# Mutational analysis of a nanobody designed against PilZ

The target is the pilus assembly protein PilZ from Rhizobium sp. Root1220.

Target sequence: MEARQTPRRRTFIGGKILLNGGASVFDCTVKDLSTGGARLSLDGALAVPSEFELLLSDGRMFHCAVKWRRLNTLGVSTLPKEGS

Starting nanobody, numbered sequentially along the chain: QVQLQESGGGLEQAGDSLRLSCAASGLTGGLNFIGWFRQAPGKEREFVAYILLSVGLTYYTNSVKGRFTISRDNAKNTVYLQMNSLKPEDTAVYYCARVGNYYNVTQEESYKYWGQGTQVTVSS

Backbone model:
């Protein structure tokens, strides 16, 4: 059922999930992006830790916390990431 | 503390190549994005390329894509910018920088630590 999707909620922006201080990188697709959250598609979503950094193909960076998981999808909250 | 030092700038003719080096020291934990920026006379400093040191992930601004290559030698804590097919428009002071804020790693405001710059001049 796709009748309620709007163009602004669907994006096919490429993303990189960065783990272990950037030592591991998983590719993902950002399906939806809002001011405080995102839905990410990737293989192995169940194995992703509960927090990670997300780098979008346009250079934007977010700290993400997983709110729910499916086999190939993550729902996350997002906050801008500040380096140390 | 993080310190960065550029070298390798010089005078070249259009169509030539030049390789810049960025020696980094004091890198700490976190995501070590190293970026190259450039500032032409009378213009704002602009993003050229970045590399994430841990895995070698790279990204380039459109005007240099296909001509410039950023790379790393982690054993030497050095980042390189290989500049091929140089154009007069590439004339600028080139800076390397390390990210401090991660809001957008293609924007200079995300970079906290900067080198002193090295001049590249390309004549027609």
């Amino acid at each position: 059922m796709e009748a309620r999707q709007t163009p602004r909620r669907r994006t096919f922006i490429g993303g990189k999930i960065l783990l272990n201080g950037g030592a591991s990188v998983f590719d993902c697709t950002v399906k939806d992006l809002s001011t405080g959250g995102a839905r990410l598609s990737l293989d192995g979503a169940l194995a992703v830790p509960s927090e990670f950094e997300l780098l979008l193909s346009d250079g934007r960076m977010f700290h993400c916390a997983v709110k729910w998981r499916r086999l190939n999808t993550l729902g996350v909250s997002t906050l801008p990431k500040e380096g140390s | 503390q993080v310190q960065l030092q550029e070298s390798g700038g010089g005078l070249e003719q259009a169509g030539d190549s030049l390789r810049l080096s960025c020696a980094a020291s004091g890198l700490t934990g976190g995501l070590n994005f190293i970026g190259w920026f450039r500032q032409a006379p009378g213009k704002e400093r602009e993003f050229v390329a970045y590399i994430l040191l841990s895995v070698g992930l790279t990204y380039y601004t459109n005007s240099v894509k296909g001509r410039f290559t950023i790379s790393r030698d982690n054993a030497k804590n050095t980042v390189y910018l290989q500049m091929n097919s140089l154009k007069p428009e590439d004339t600028a002071v080139y800076y390397c920088a390390r990210v401090g804020n991660y809001y957008n790693v293609t924007q200079e405001e995300s970079y906290k630590y900067w080198g002193q710059g090295t001049q590249v001049t390309v004549s027609s």

All structures, and all judgments of whether a mutation strengthens, weakens or preserves binding, are computed rather than measured.

## V99S

Compared with the starting design, which is the first baseline, the binder carrying V99S shows a predicted loss of affinity. Neither valine nor serine at this CDR3 position makes steady contact with the target, so the interface does not explain the result. Valine may instead help support the loop.

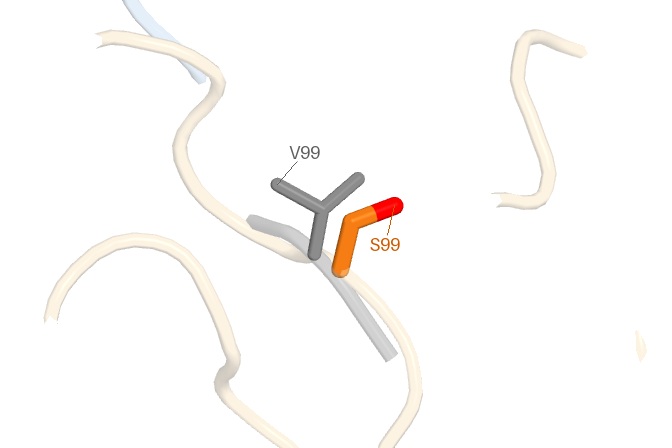
Close-up of V99S with the old side chain in gray and the new one in orange; target residues, blue in the close-ups, are too distant to be drawn here. In every panel, a dashed line is a polar contact in that particular model; the text follows the consensus of the predictions, so the two can differ.

## G100D

Variant G100D behaves in the model as a compromised binder. The CDR3 glycine grazes target E82, G83 and S84, whereas aspartate makes no steady contact, and binder Y103 also leaves target P80. A side chain here may disturb the loop's shape, and its negative charge may be unwelcome near the target's E82.

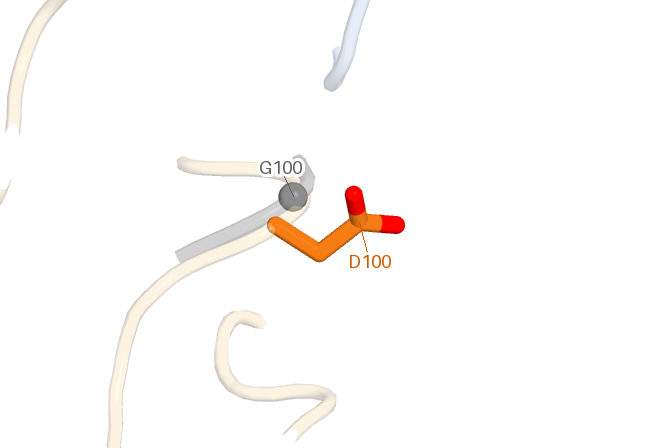
Close-up of G100D, with no target residue near enough to be drawn.

## N104G

For N104G, the computed verdict is binding greatly weakened relative to the baseline. In CDR3, the asparagine donates a hydrogen bond to the backbone of target D58 and lies against G59 and R60. Glycine only brushes target G59, R60 and M61, and the backbone hydrogen bond between binder Y103 and target M61 disappears as well. The amide side chain probably anchors this stretch of the loop.

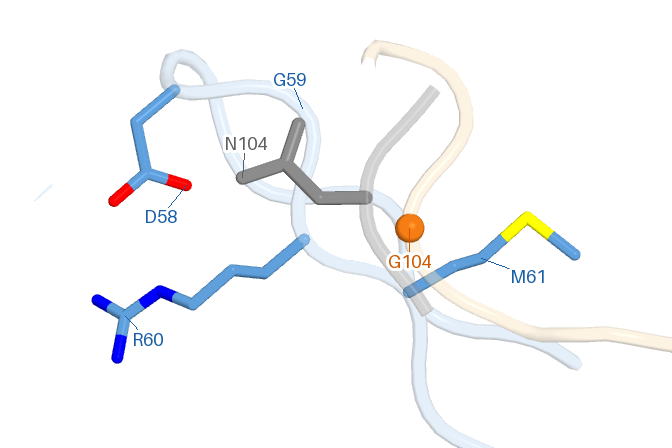
Close-up of N104G with target D58, G59, R60 and M61.

## L57Y

When L57Y is introduced, the predicted outcome is a steep decline in binding. The CDR2 leucine rests against target K16, whose long aliphatic stem is a reasonable partner for a nonpolar side chain. With tyrosine, the binder cannot be placed reliably on the target. The rigid ring may be too large for the site, although no dependable structure is available to confirm this.

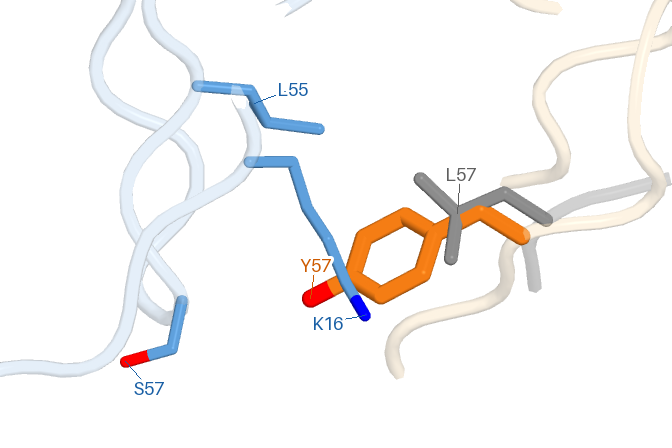
Close-up of L57Y with target K16, L55 and S57.

## S54Y

Relative to the baseline, the binder with S54Y is predicted to lose affinity. The CDR2 serine sits against target G22 and hydrogen-bonds to its backbone. Tyrosine gives up both interactions to lie on target A23, and binder Y103 loses contact with target P80. Glycine leaves its backbone accessible to a short polar side chain, and the new packing apparently does not repay the lost bond.

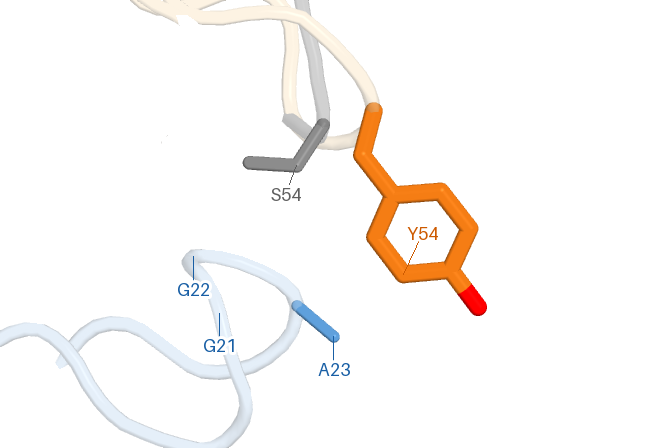
Close-up of S54Y with target G21, G22 and A23.

## V105L

Variant V105L is modelled as a poorer binder. Both residues form a backbone hydrogen bond from CDR3 to target G59, but valine also packs against that glycine, while leucine reaches to target L55. Binder Y50 gains contact with the same L55, and binder Y103 parts from target P80. The added hydrophobic contacts bring no net benefit, perhaps because the shorter, β-branched valine seats the backbone better.

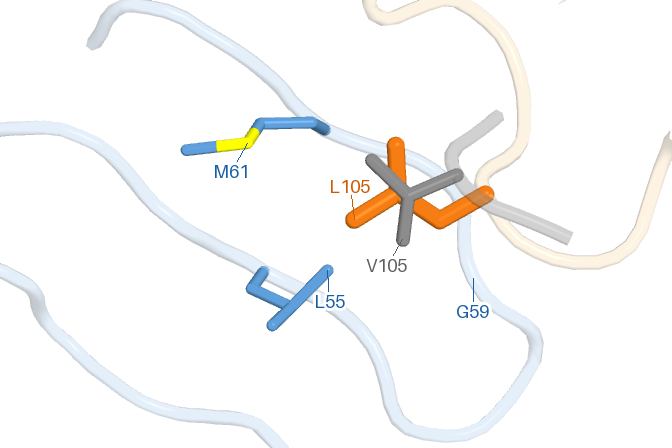
Close-up of V105L with target L55, G59 and M61.

## Y59Q

The computed verdict on Y59Q is improved binding relative to the baseline. The CDR2 tyrosine makes only glancing contact with target S57, whereas glutamine hydrogen-bonds to that residue's backbone. A flexible side chain ending in an amide seems better able to meet this loop than a rigid ring. Y59Q is carried forward into the baseline.

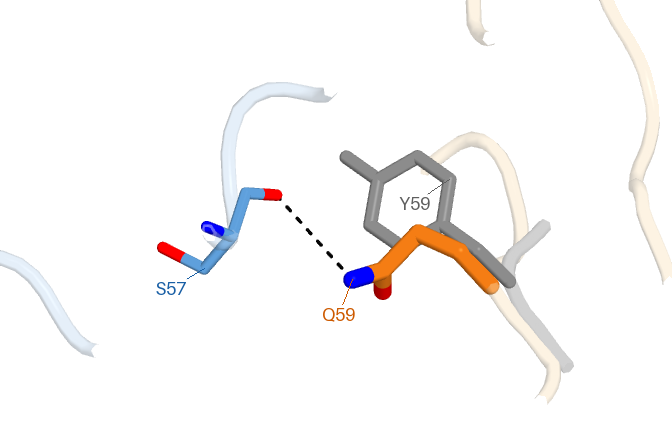
Close-up of Y59Q with target S57.

## Y103D/T106R

Two CDR3 mutations are made together, Y103D/T106R, and the predicted outcome is an improvement in binding. Position 103 loses its backbone hydrogen bond to target M61, leaving the aspartate in light contact with target G59, R60 and M61. At position 106, threonine only skims target D58 and G59, but arginine lies against both. Binder L31 and V105 also come to pack on target M61.

Arginine beside the target's acidic D58 is chemically plausible, as is aspartate near its basic R60, although neither is modelled as a salt bridge. Neither mutation is tested alone, so the gain belongs to the pair, and both enter the baseline.

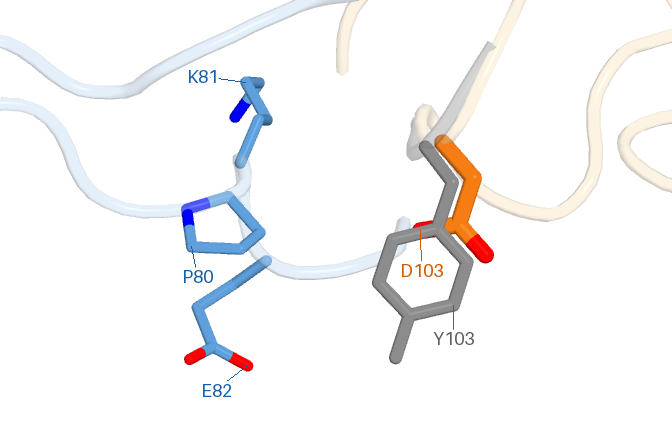
Close-up of Y103D with target P80, K81 and E82.

## S54L/V55Q

In comparison with the baseline, the binder carrying S54L/V55Q shows essentially no change in predicted affinity. In CDR2, leucine 54 trades the serine's contact and hydrogen bond with target G22 for packing on target A23. Glutamine 55 keeps the valine's contacts with target A23 and V25 and supplies its own hydrogen bond to the G22 backbone. Binder L57 additionally reaches target V25. The bond to G22 thus moves between neighbors, which may explain why losing the serine is tolerated here but not in S54Y. The pair is not retained.

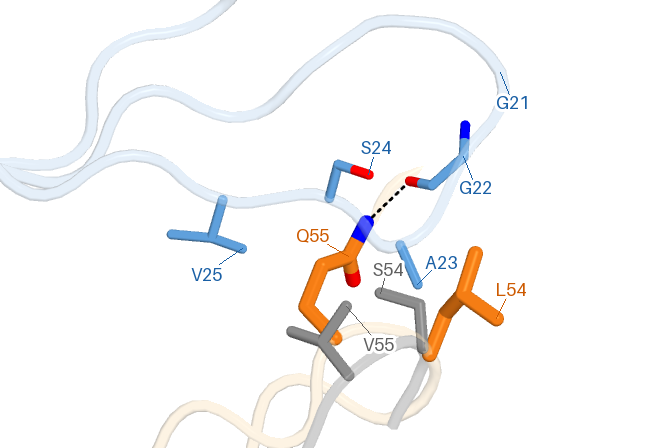
Close-up of S54L/V55Q with target G21, G22, A23, S24 and V25.

## Y102F

Variant Y102F behaves computationally as a binder roughly equivalent to the baseline. Phenylalanine preserves the CDR3 tyrosine's packing on target M61, K81 and G83 and adds S84, while binder L31 gains contact with target L18. The hydroxyl therefore appears dispensable, since either ring can cover the methionine and the nearby loop. The baseline keeps tyrosine.

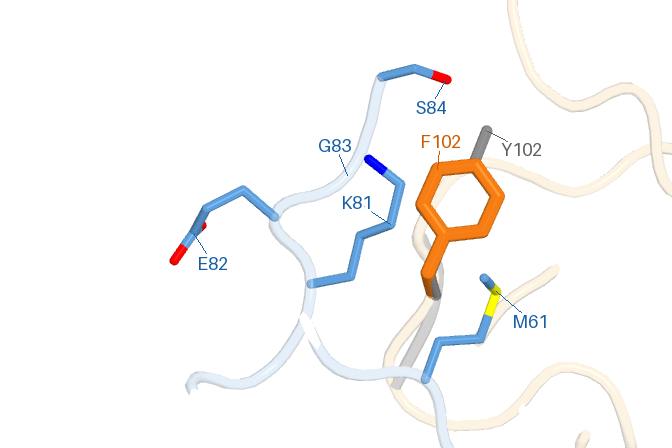
Close-up of Y102F with target M61, K81, E82, G83 and S84.

## Y50W

For Y50W, binding is judged computationally to be about unchanged. The larger indole turns a marginal contact between this CDR2 position and target L55 into hydrophobic packing, but binder V55 loses its contact with target A23. The two effects may offset each other, and the mutation is not adopted.

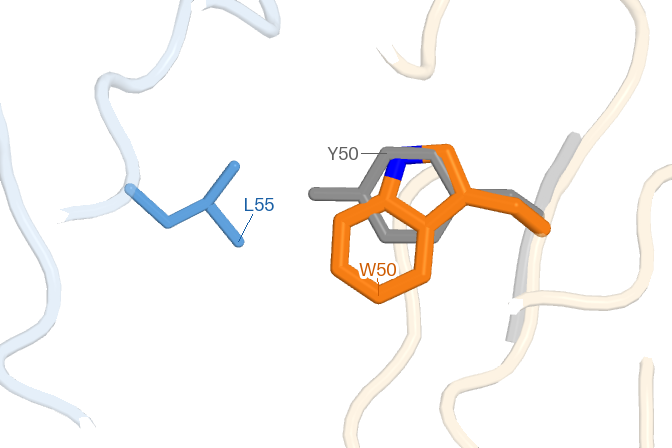
Close-up of Y50W with target L55.

## N104Q

With N104Q in the binder, the expected outcome is a decline in binding. Glutamine retains the hydrogen bond to the backbone of target D58 and the packing on G59, and it also meets R60. However, neighboring binder V105 loses contact with target M61. The extra methylene may displace the loop as the amide finds its partner. Read alongside N104G, this suggests that both the amide and its exact reach matter.

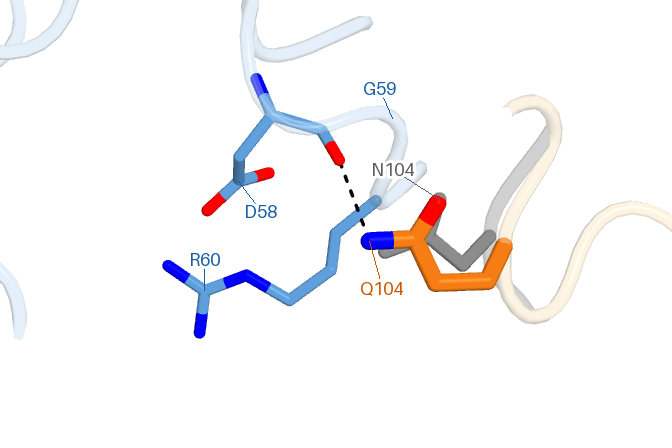
Close-up of N104Q with target D58, G59 and R60.

## G100T

Against the baseline, the binder bearing G100T shows a reduction in predicted affinity. Glycine lightly touches target G83 and S84, and threonine only G83, a difference too small to explain the result. Because neutral threonine and charged aspartate are both unfavorable, charge alone is an unlikely cause. CDR3 may need the compactness or backbone freedom of glycine.

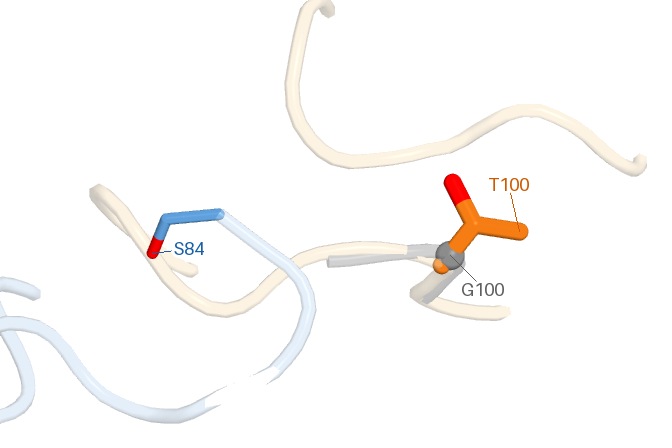
Close-up of G100T with target S84.

## Y102G

Variant Y102G emerges from the calculation as a weaker binder. Removing the ring abolishes packing on target M61 and G83 and leaves only a faint contact with K81. Binder L31 moves from target M61 to L18 and E53, and binder V105 also loses M61. Binder D103 gains a backbone hydrogen bond to the methionine, but this apparently cannot replace the nonpolar cluster around its side chain.

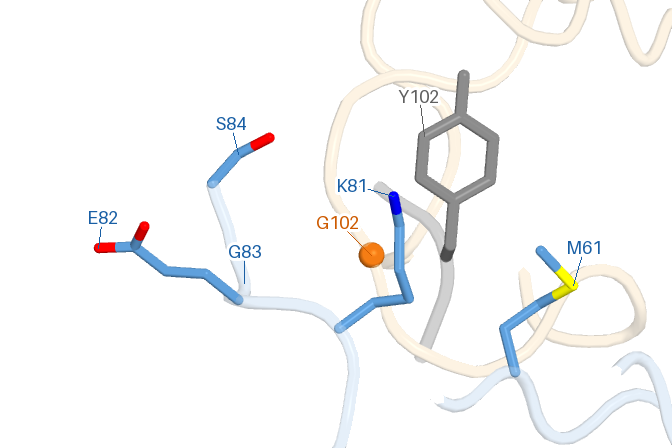
Close-up of Y102G with target M61, K81, E82, G83 and S84.

## N101E/Y102R

The computed assessment of N101E/Y102R is weakened binding relative to the baseline. At CDR3 position 101, glutamate grazes target G83 just as asparagine does. Arginine 102 still lies on target M61 but lacks the ring's contacts with K81 and G83. Binder L31, D103 and V105 change partners as they do in Y102G. That resemblance suggests the missing ring contributes, though the two mutations cannot be separated in this trial.

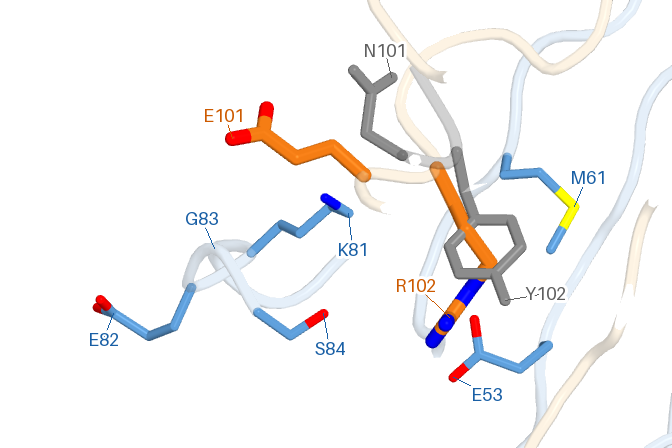
Close-up of N101E/Y102R with target E53, M61, K81, E82, G83 and S84.

## Y102Q

The mutation Y102Q is made, and the modelled result is a decline in binding. Glutamine reaches target M61 but not K81 or G83. Once again binder L31 and V105 leave M61, L31 settles on target L18 and E53, and binder D103 forms the backbone hydrogen bond to M61. Among the replacements at position 102, only phenylalanine avoids this rearrangement. An aromatic ring therefore seems to hold the surrounding contacts in place in a way that a flexible polar chain cannot.

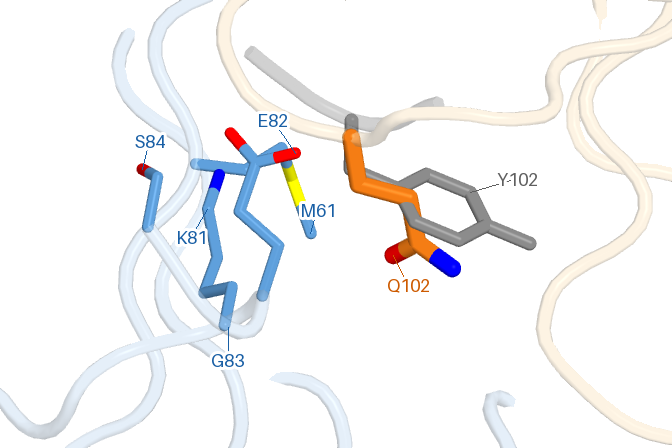
Close-up of Y102Q with target M61, K81, E82, G83 and S84.

## R106E

Compared with the baseline, the binder carrying R106E shows a large predicted loss of affinity. Arginine lies against target D58 and G59, while the glutamate variant yields no reliable bound arrangement. Repulsion between the new carboxylate and the target's D58 is a reasonable inference. Since the earlier threonine is compatible with a complex, the trial argues more firmly against negative charge here than for a strict need for arginine.

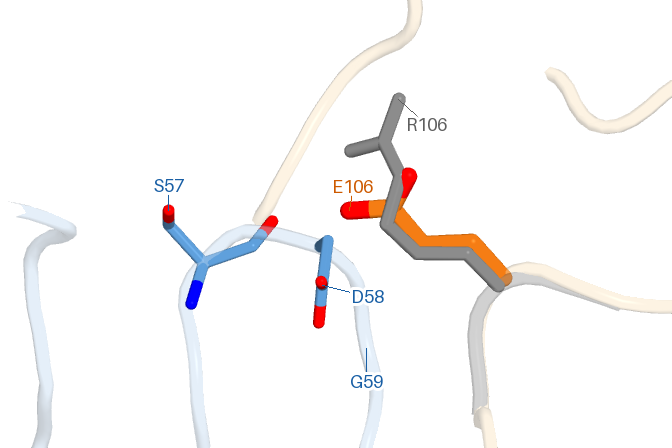
Close-up of R106E, laid onto the earlier design's pose, with target S57, D58 and G59.

## R98L

Variant R98L is predicted to bind about as well as the baseline. The arginine, at the base of CDR3, has only a fringe contact with target S84, and leucine has no persistent target contact. Neither that contact nor the positive charge appears to contribute much. The baseline retains arginine.

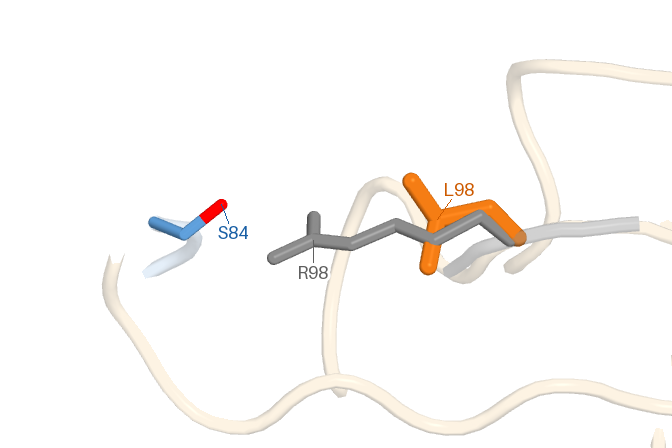
Close-up of R98L with target S84.

## V55S

For V55S, the calculation indicates stronger binding than the baseline. Serine keeps the valine's contact with target A23, relinquishes V25 and adds a hydrogen bond to the backbone of target G22. Elsewhere in CDR2, binder L57 takes up the contact with target V25, binder L52 packs on target G22, and binder S54 gains a hydrogen bond to the backbone of target G21. The smaller side chain probably lets CDR2 settle closer to this glycine-rich loop. Unlike S54L/V55Q, the mutation adds a bond at position 55 while keeping the serine at 54. V55S is carried forward.

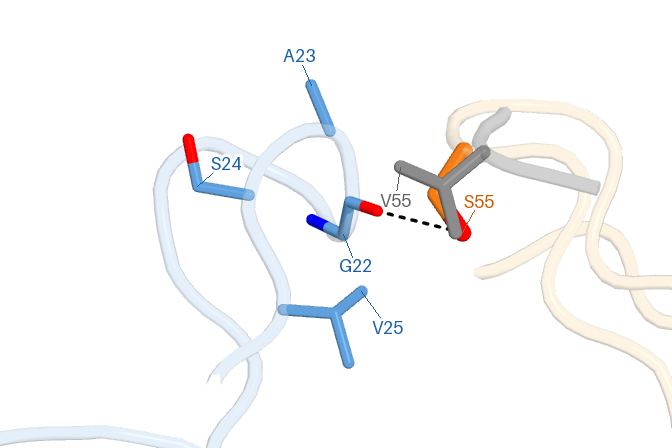
Close-up of V55S with target G22, A23, S24 and V25.

## The final design

The best design overall carries V55S/Y59Q/Y103D/T106R. It is predicted to bind far better than the starting nanobody, and its interface is modelled with confidence.

Final sequence: QVQLQESGGGLEQAGDSLRLSCAASGLTGGLNFIGWFRQAPGKEREFVAYILLSSGLTQYTNSVKGRFTISRDNAKNTVYLQMNSLKPEDTAVYYCARVGNYDNVRQEESYKYWGQGTQVTVSS

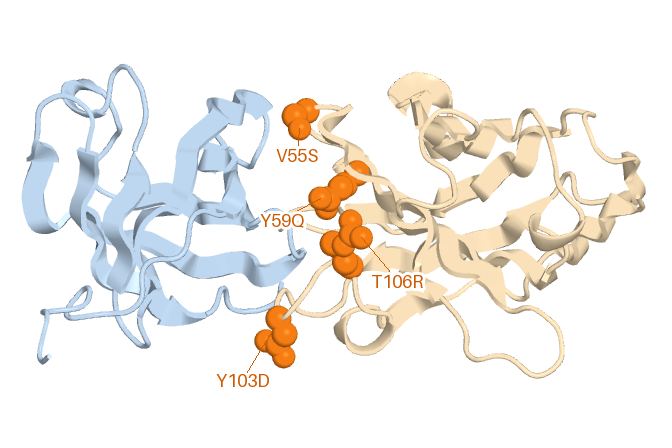
The whole final complex, with the target in pale blue, the binder in pale orange and the side chains that differ from the start as orange spheres.

## What the predictions favor against PilZ

The predictions favor a binder that covers the target's M61 with nonpolar side chains and offers well-sized polar groups to the backbone of the surrounding loops. Around M61, this means an aromatic ring at binder position 102, either tyrosine or phenylalanine, which also extends over target K81 and G83. Binder L31, F33 and V105 complete the cluster, with valine preferred to leucine at 105.

Along the target's S57, D58 and G59, the favored partners are binder Q59 and N104, which bond to the backbone through their amides, and V105, which does so through its own backbone. Arginine is favored at binder position 106 beside target D58, although its benefit is seen only together with D103. At the target's G21 and G22, the predictions prefer small hydrogen-bonding residues, serine at both binder positions 54 and 55, flanked by leucines at 52 and 57 that cover target L18, K16 and V25.

The binder changes to avoid most are glycine at 104, tyrosine at 57 and negative charge at 106. The predictions also disfavor losing the ring at 102, lengthening the amide at 104, placing tyrosine at 54 and replacing V99 or G100, even though these last two scarcely meet the target. Extra packing on target L55 brings no predicted gain, so precise fit appears to matter more on this surface than added bulk.